Designing a nanobody against a Sphaerochaeta FMN-binding protein

The starting design is a nanobody whose three binding loops, the CDRs, sit across the strands and an adjoining helix of an FMN-binding domain-containing protein from Sphaerochaeta. All structures and binding effects here are computed, and only experiments could confirm them.

Target: MIILIIAGQITFKRVQRNLEGLKDLSVVTPPLSSIKDGTYEGGFAMFPVKVKVAATIKEGTISDLQLLEHRSGQGQPAEAILASVLTEQKLDVDTISGATYSSIVILKAIEDAMKKAQ

Starting nanobody: QVQLQESGGGLEQAGDSLRLSCAASGLSVSFLTIGWFRQAPGKEREFVAYIRVYDGSTYYTNSVKGRFTISRDNAKNTVYLQMNSLKPEDTAVYYCARLVVYYDDPDNYSADYWGQGTQVTVSS

Computed backbone of the complex, before any changes:
């Protein structure tokens, strides 16, 4: 019982620290014209959220995004941000209301996939 | 974490129709590519069709083109395989899986999170 309470406190402090660090994260859209056609996997984790995506680039556009993994407790609404990226063709999109944490982790995973393609 | 479950298999006569369901849990299908595969007795599992759920684009193996249609219902988190004009050669256990298709090449994919399978038997 006491060990579980201490582990819960450590977990809570880790999540709180990550939330405070969100303001320091940046998401940069690599120039789409510099990315070779192909499908690239990317990932990003910021406890307790973990995301893997596959991004398909064709002729300088993001033609497909697949959400391969989304470990999240309450961040599932953030999955709609993939539609925003596909529509707007950039990673600098509004986060999903009530799911900012997962939104940013998803965007960072897409950024990772696109960086691998450069 | 994503789990896929097939249903809707059964015994049909040649020329009949049957609809299979692939229900997902643990993750929305909206941004997945879902494929159908089949395995006849004594044969290796073979690709049948896939759908990129986000935009609805599909690809079919030649032997089912014009007879099978893959579709989606995001509200039910489910992908369907409508099988028309069934032939005895369609007899198999049918599986759904999550796919990653590389380079928009339907012959270049990886598949995982296989369902348990549903039996389809077509008699002449």
């Amino acid at each position: 019982m006491i060990i579980l309470i201490i582990a819960g406190q450590i977990t809570f402090k880790r999540v709180q620290r990550n939330l405070e660090g969100l303001k320091d994260l940046s998401v940069v859209t690599p120039p789409l014209s510099s990315i070779k056609d192909g499908t690239y996997e990317g990932g990003f984790a910021m406890f307790p959220v973990k995301v893997k995506v596959a991004a398909t680039i064709k002729e300088g556009t993001i033609s497909d995004l697949q959400l391969l993994e989304h470990r999240s407790g309450q961040g599932q609404p953030a999955e709609a941000i993939l539609a925003s990226v596909l529509t707007e063709q950039k990673l600098d999109v509004d986060t999903i209301s009530g799911a900012t944490y997962s939104s940013i982790v998803i965007l960072k995973a897409i950024e990772d996939a696109m960086k691998k393609a450069q | 974490q994503v789990q896929l479950q097939e249903s809707g298999g059964g015994l049909e006569q040649a020329g009949d129709s049957l609809r299979l369901s692939c229900a997902a849990s643990g993750l929305s299908v909206s941004f997945l590519t879902i494929g159908w595969f089949r395995q006849a007795p004594g044969k290796e599992r073979e690709f049948v069709a896939y759908i990129r759920v986000y935009d609805g684009s599909t690809y079919y193996t030649n032997s089912v083109k014009g007879r099978f249609t893959i579709s989606r219902d995001n509200a039910k988190n489910t992908v369907y395989l409508q099988m028309n004009s069934l032939k005895p050669e369609d007899t198999a256990v049918y599986y759904c899986a999550r796919l990653v298709v590389y380079y928009d090449d339907p012959d270049n994919y990886s598949a995982d999170y296989w369902g348990q399978g549903t039996q389809v038997t077509v008699s002449s």

Numbering is sequential along each chain, without an antibody scheme. In CDR1, Leu27 rests on target Leu67, while Phe31 pairs with that residue's backbone and leans on the helix. In CDR2, Arg52 forms a salt bridge with target Asp64, and Tyr54 lies on the helix. In CDR3, Arg98 and Val100 meet target Leu68, and Val101 through Tyr103 run beside target Gly38 and Thr39. Each design is made from the best so far, the template.

1. What happens if we mutate Arg52 to Leu and Leu99 to Trp, when the arginine pairs with target Asp64 and the leucine grazes target Gln66? The design is predicted to bind far worse and cannot be placed reliably. Losing the charge pair could be responsible, as could the bulk of tryptophan.

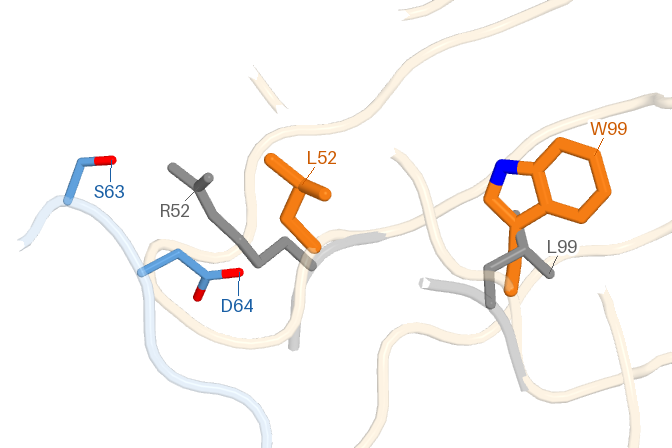
Arg52 to Leu and Leu99 to Trp, overlaid on the earlier pose near target Ser63 and Asp64, with old side chains gray, new ones orange and target residues blue. Only one of the repeated predictions is pictured each time, with dashes for its possible hydrogen bonds; the text follows the consensus of the predictions, so the two can differ.

2. What about Phe31 to Leu with Val101 to Ile? Phe31 lies against target Leu82 and Ala83 and bonds to target Leu67, while Val101's backbone bonds to target Thr39. Predicted binding is far worse, with no dependable pose. Both replacements can still make backbone bonds, so side-chain shape is the likelier problem.

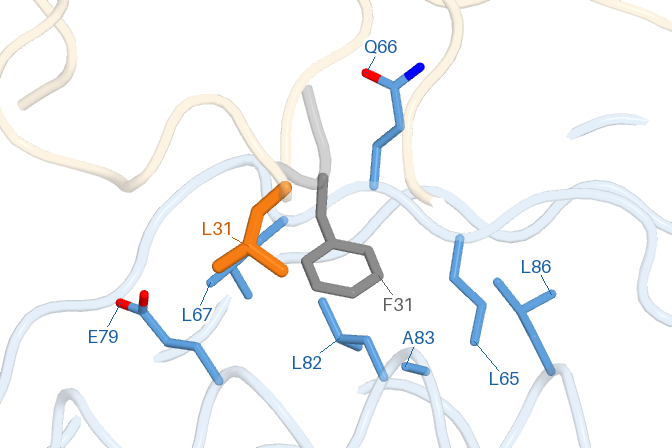
Phe31 to Leu, with target Leu67, Leu82 and Ala83.

3. How do Thr33 to Leu and Val101 to Leu fare, where the threonine brushes target Gln66 and the valine bonds to target Thr39? This pair is predicted to bind worse. Its placement is uncertain, so crowding by the larger side chains is only a guess.

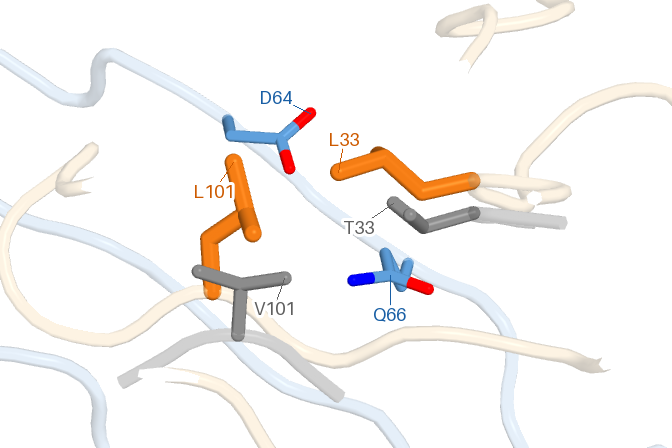
Thr33 to Leu and Val101 to Leu, with target Asp64 and Gln66.

4. What if Thr33 to Lys, beside target Gln66, accompanies Val100 to Thr, which rests on target Leu68? The prediction is much worse binding, without a trustworthy pose. The long, charged lysine may fit poorly, or the new hydroxyl may spoil a nonpolar contact.

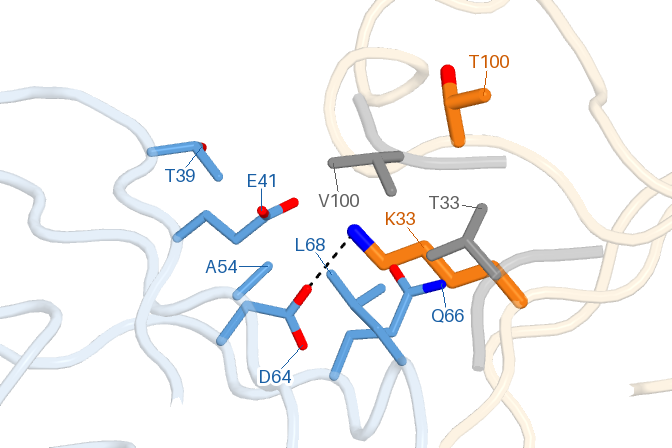
Thr33 to Lys and Val100 to Thr, with target Asp64, Gln66 and Leu68.

5. Does Val29 to Ile matter, at a CDR1 position with no lasting target contact? It does: the design is predicted to bind better and becomes the template. Isoleucine makes no lasting contact either, so contacts do not explain the gain. Its extra carbon might help the loop settle.

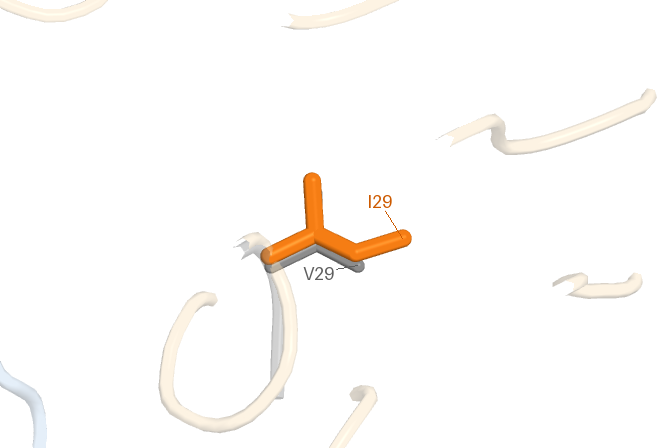
Val29 to Ile, with no target residue near enough to draw.

6. What does Phe31 to His do to the ring lying on target Leu82 and Ala83? Binding is predicted to be far worse, and no convincing pose emerges. Here a single mutation is responsible. The smaller, more polar ring probably suits this hydrophobic patch poorly.

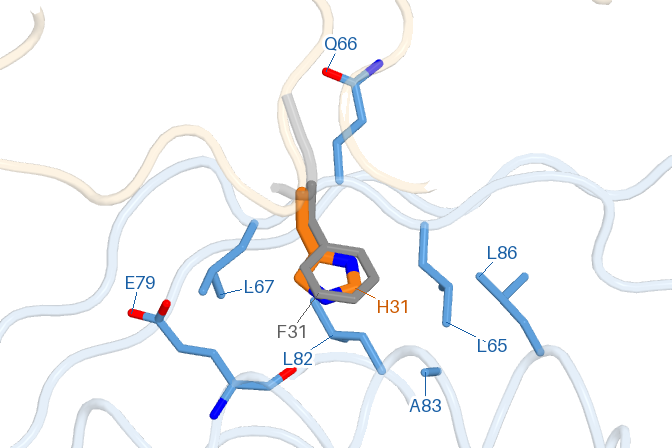
Phe31 to His, with target Leu67, Leu82 and Ala83.

7. What follows from Tyr54 to Ser and Tyr102 to His, when the first ring covers target Ala83 and Leu86 and the second covers target Thr39? Predicted binding is about the same, and the template stays. Ser54 only skims target Asp64, and His102 only skims target Thr39. Neither tyrosine appears indispensable.

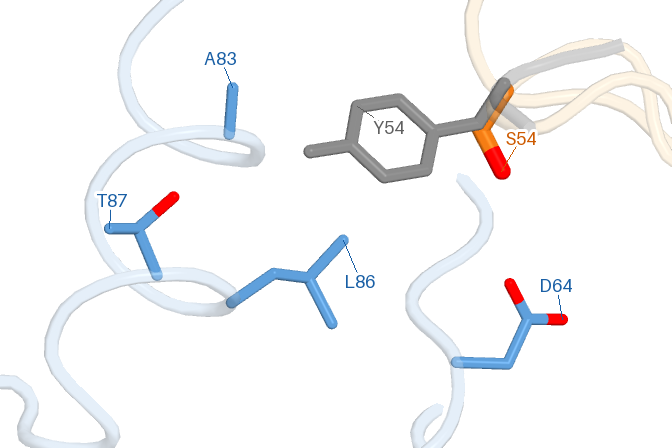
Tyr54 to Ser, with target Asp64, Ala83 and Leu86.

8. And Val100 to Leu with Val101 to Thr? In this template, Val100 sits on target Leu68, and Val101 lightly touches target Thr39, Thr56 and Gln66. The design is predicted to bind worse. Leu100 leaves target Leu68, Thr101 meets target Thr39, and new hydrogen bonds reach target Ser63 and Gln66. However, the nanobody's Tyr102 and Tyr103 lose their hold on target Gly38 and Thr39, suggesting a costly shift of CDR3.

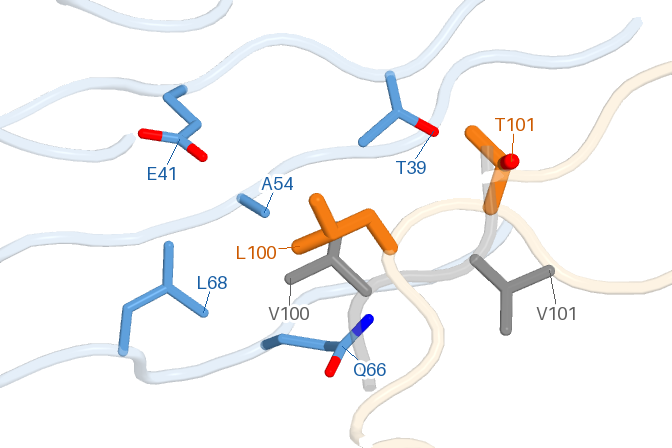
Val100 to Leu and Val101 to Thr, with target Thr39, Gln66 and Leu68.

9. What should we expect from Arg52 to Thr alone, with the arginine lying against target Asp64? Far worse binding is predicted, with no settled pose. Both designs that replace this arginine do badly, which suggests that a long, positive side chain belongs beside the aspartate.

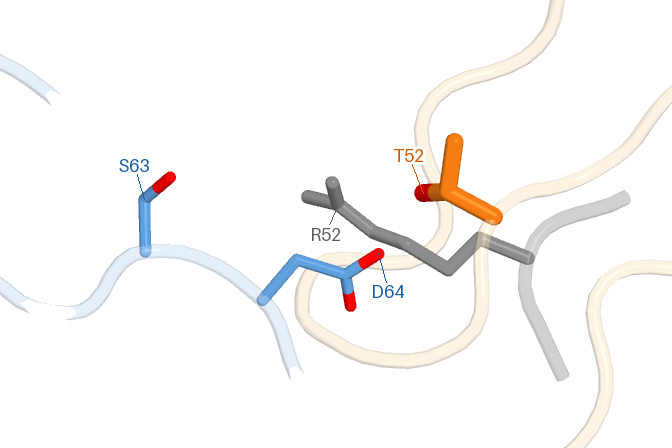
Arg52 to Thr, with target Ser63 and Asp64.

10. How about Tyr54 to Arg, on target Ala83 and Leu86, together with Asp105 to Ser, which has no stable contact? This design is predicted to bind better and is the new template. Arg54 forms a salt bridge with target Asp64, bonds to target Ser63's backbone and rests on target Leu86. Ser105 remains unengaged. Elsewhere, Phe31 settles against target Leu67 and Tyr103 bonds to target Asp37, while Thr33 loses a backbone bond to target Gln66. Either mutation could help by making the nanobody more positive opposite an acidic surface.

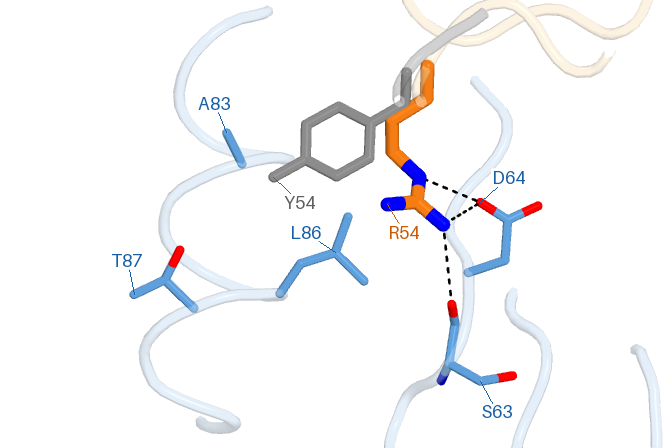
Tyr54 to Arg, with target Ser63, Asp64 and Leu86.

11. What comes of Arg54 to Tyr and Leu99 to Val, given the arginine's bonds to target Ser63 and Asp64 and the leucine's faint contact with target Gln66? Predicted binding hardly changes, so the template is kept. Tyr54 returns to target Ala83 and Leu86, and Val99 still grazes target Gln66. Packing on the helix may be worth about as much as the salt bridge.

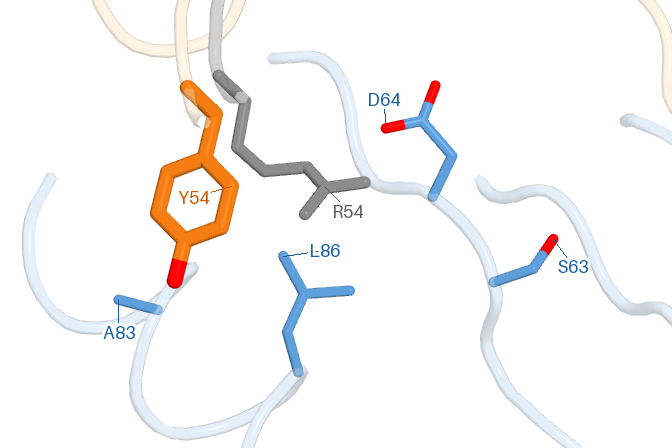
Arg54 to Tyr, with target Asp64, Ala83 and Leu86.

12. Where do Arg54 to Pro and Tyr102 to Trp lead, replacing partners of target Asp64 and Thr39 respectively? They are predicted to make binding far worse, leaving the pose unresolved. Proline may distort CDR2, or tryptophan may crowd the strands, and this design cannot tell us which.

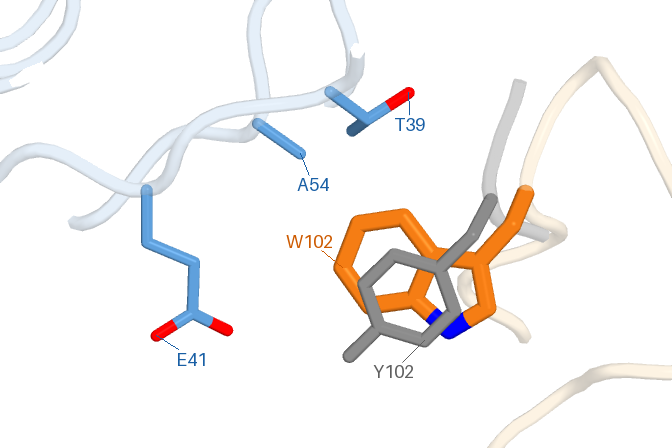
Tyr102 to Trp, with target Thr39, Glu41 and Ala54.

13. What does Arg54 to Leu do by itself, where arginine reaches target Ser63, Asp64 and Leu86? It is predicted to bind much worse. Leu54 scarcely reaches target Leu86, and Phe31 loses its packing against target Leu67. The missing salt bridge cannot be the whole reason, since tyrosine and serine are tolerated in other designs. Perhaps the position prefers a side chain with a polar group.

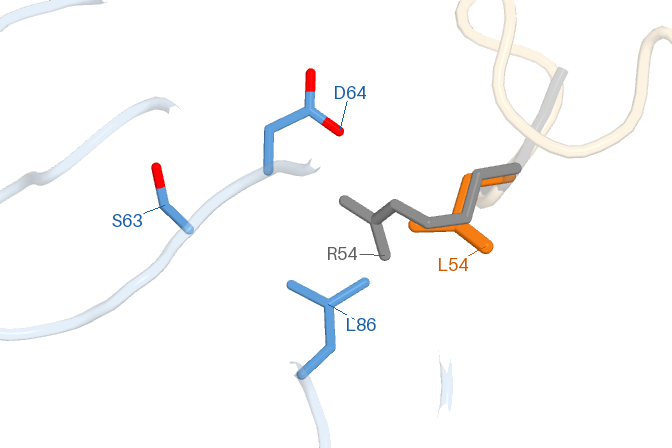
Arg54 to Leu, with target Ser63, Asp64 and Leu86.

14. What about Arg98 to Asp, where arginine lies on target Leu68 and bonds to its backbone? Predicted binding is far worse, with no reliable placement. Aspartate is short and cannot donate that hydrogen bond, and nearby target Glu69 may repel it.

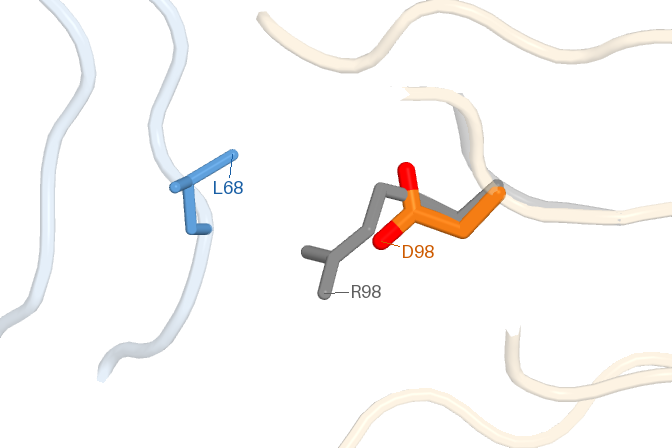
Arg98 to Asp, overlaid on the earlier pose beside target Leu68.

15. How does Leu32 to Ser combine with Arg54 to Tyr, when the leucine just brushes target Leu67 and the arginine engages target Ser63, Asp64 and Leu86? The combination is predicted to bind better and becomes the template. Ser32 still only brushes target Leu67, and Tyr54 regains target Ala83 and Leu86. Arg98 adds a bond to target Leu67's backbone and Val101 a backbone bond to target Gln66, although Phe31 loses its packing on target Leu67. Since restoring tyrosine brings no gain in design 11, Ser32 may be helping the loops adjust, but it is never tested alone.

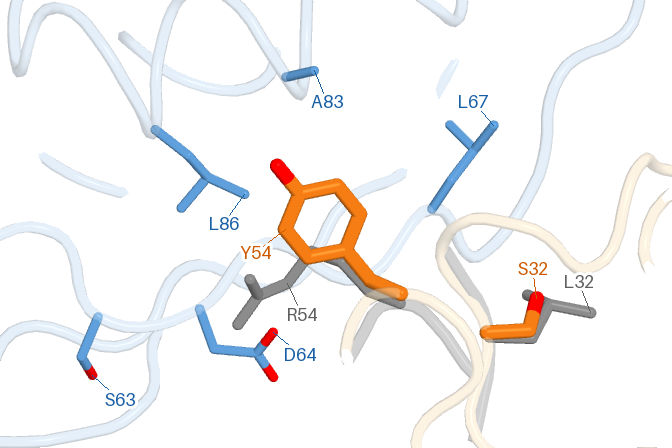
Leu32 to Ser and Arg54 to Tyr, with target Asp64, Leu67, Ala83 and Leu86.

The best design overall is design 15: QVQLQESGGGLEQAGDSLRLSCAASGLSISFSTIGWFRQAPGKEREFVAYIRVYDGSTYYTNSVKGRFTISRDNAKNTVYLQMNSLKPEDTAVYYCARLVVYYDSPDNYSADYWGQGTQVTVSS

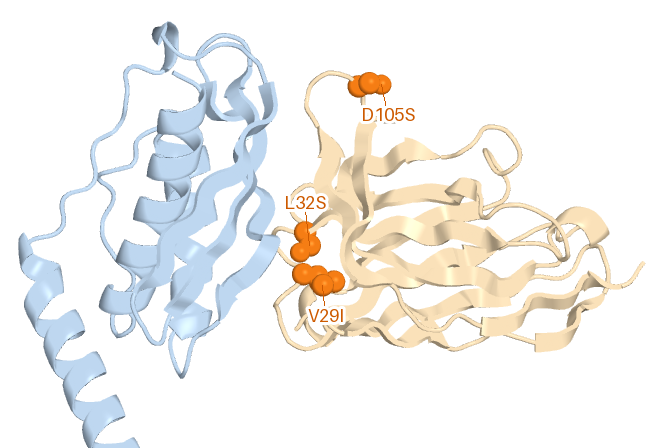
The final complex, with the target pale blue, the nanobody pale orange and side chains that differ from the start as orange spheres.

It carries Val29 to Ile, Leu32 to Ser and Asp105 to Ser. It is predicted to bind far better than the start, with moderate confidence in the interface. None of these three residues makes substantial target contact, so any benefit from them is probably indirect.

What, then, does this target want? The predictions favor a large hydrophobic ring at nanobody position 31 against target Leu82 and Ala83, arginine at 52 beside target Asp64, and arginine at 98 bonding to the backbone of target Leu67 and Leu68. At position 54 they favor tyrosine or arginine. They also favor keeping the compact valines at 100 and 101, with Tyr102 and Tyr103 along the target's Asp37 to Glu41 stretch, though His102 is tolerated alongside Ser54.

They argue against replacing Phe31, Arg52 or Arg98, and against leucine at 54. Larger residues at 33, 100 or 101, proline at 54 and tryptophan at 99 or 102 also look risky, though that evidence comes only from paired mutations.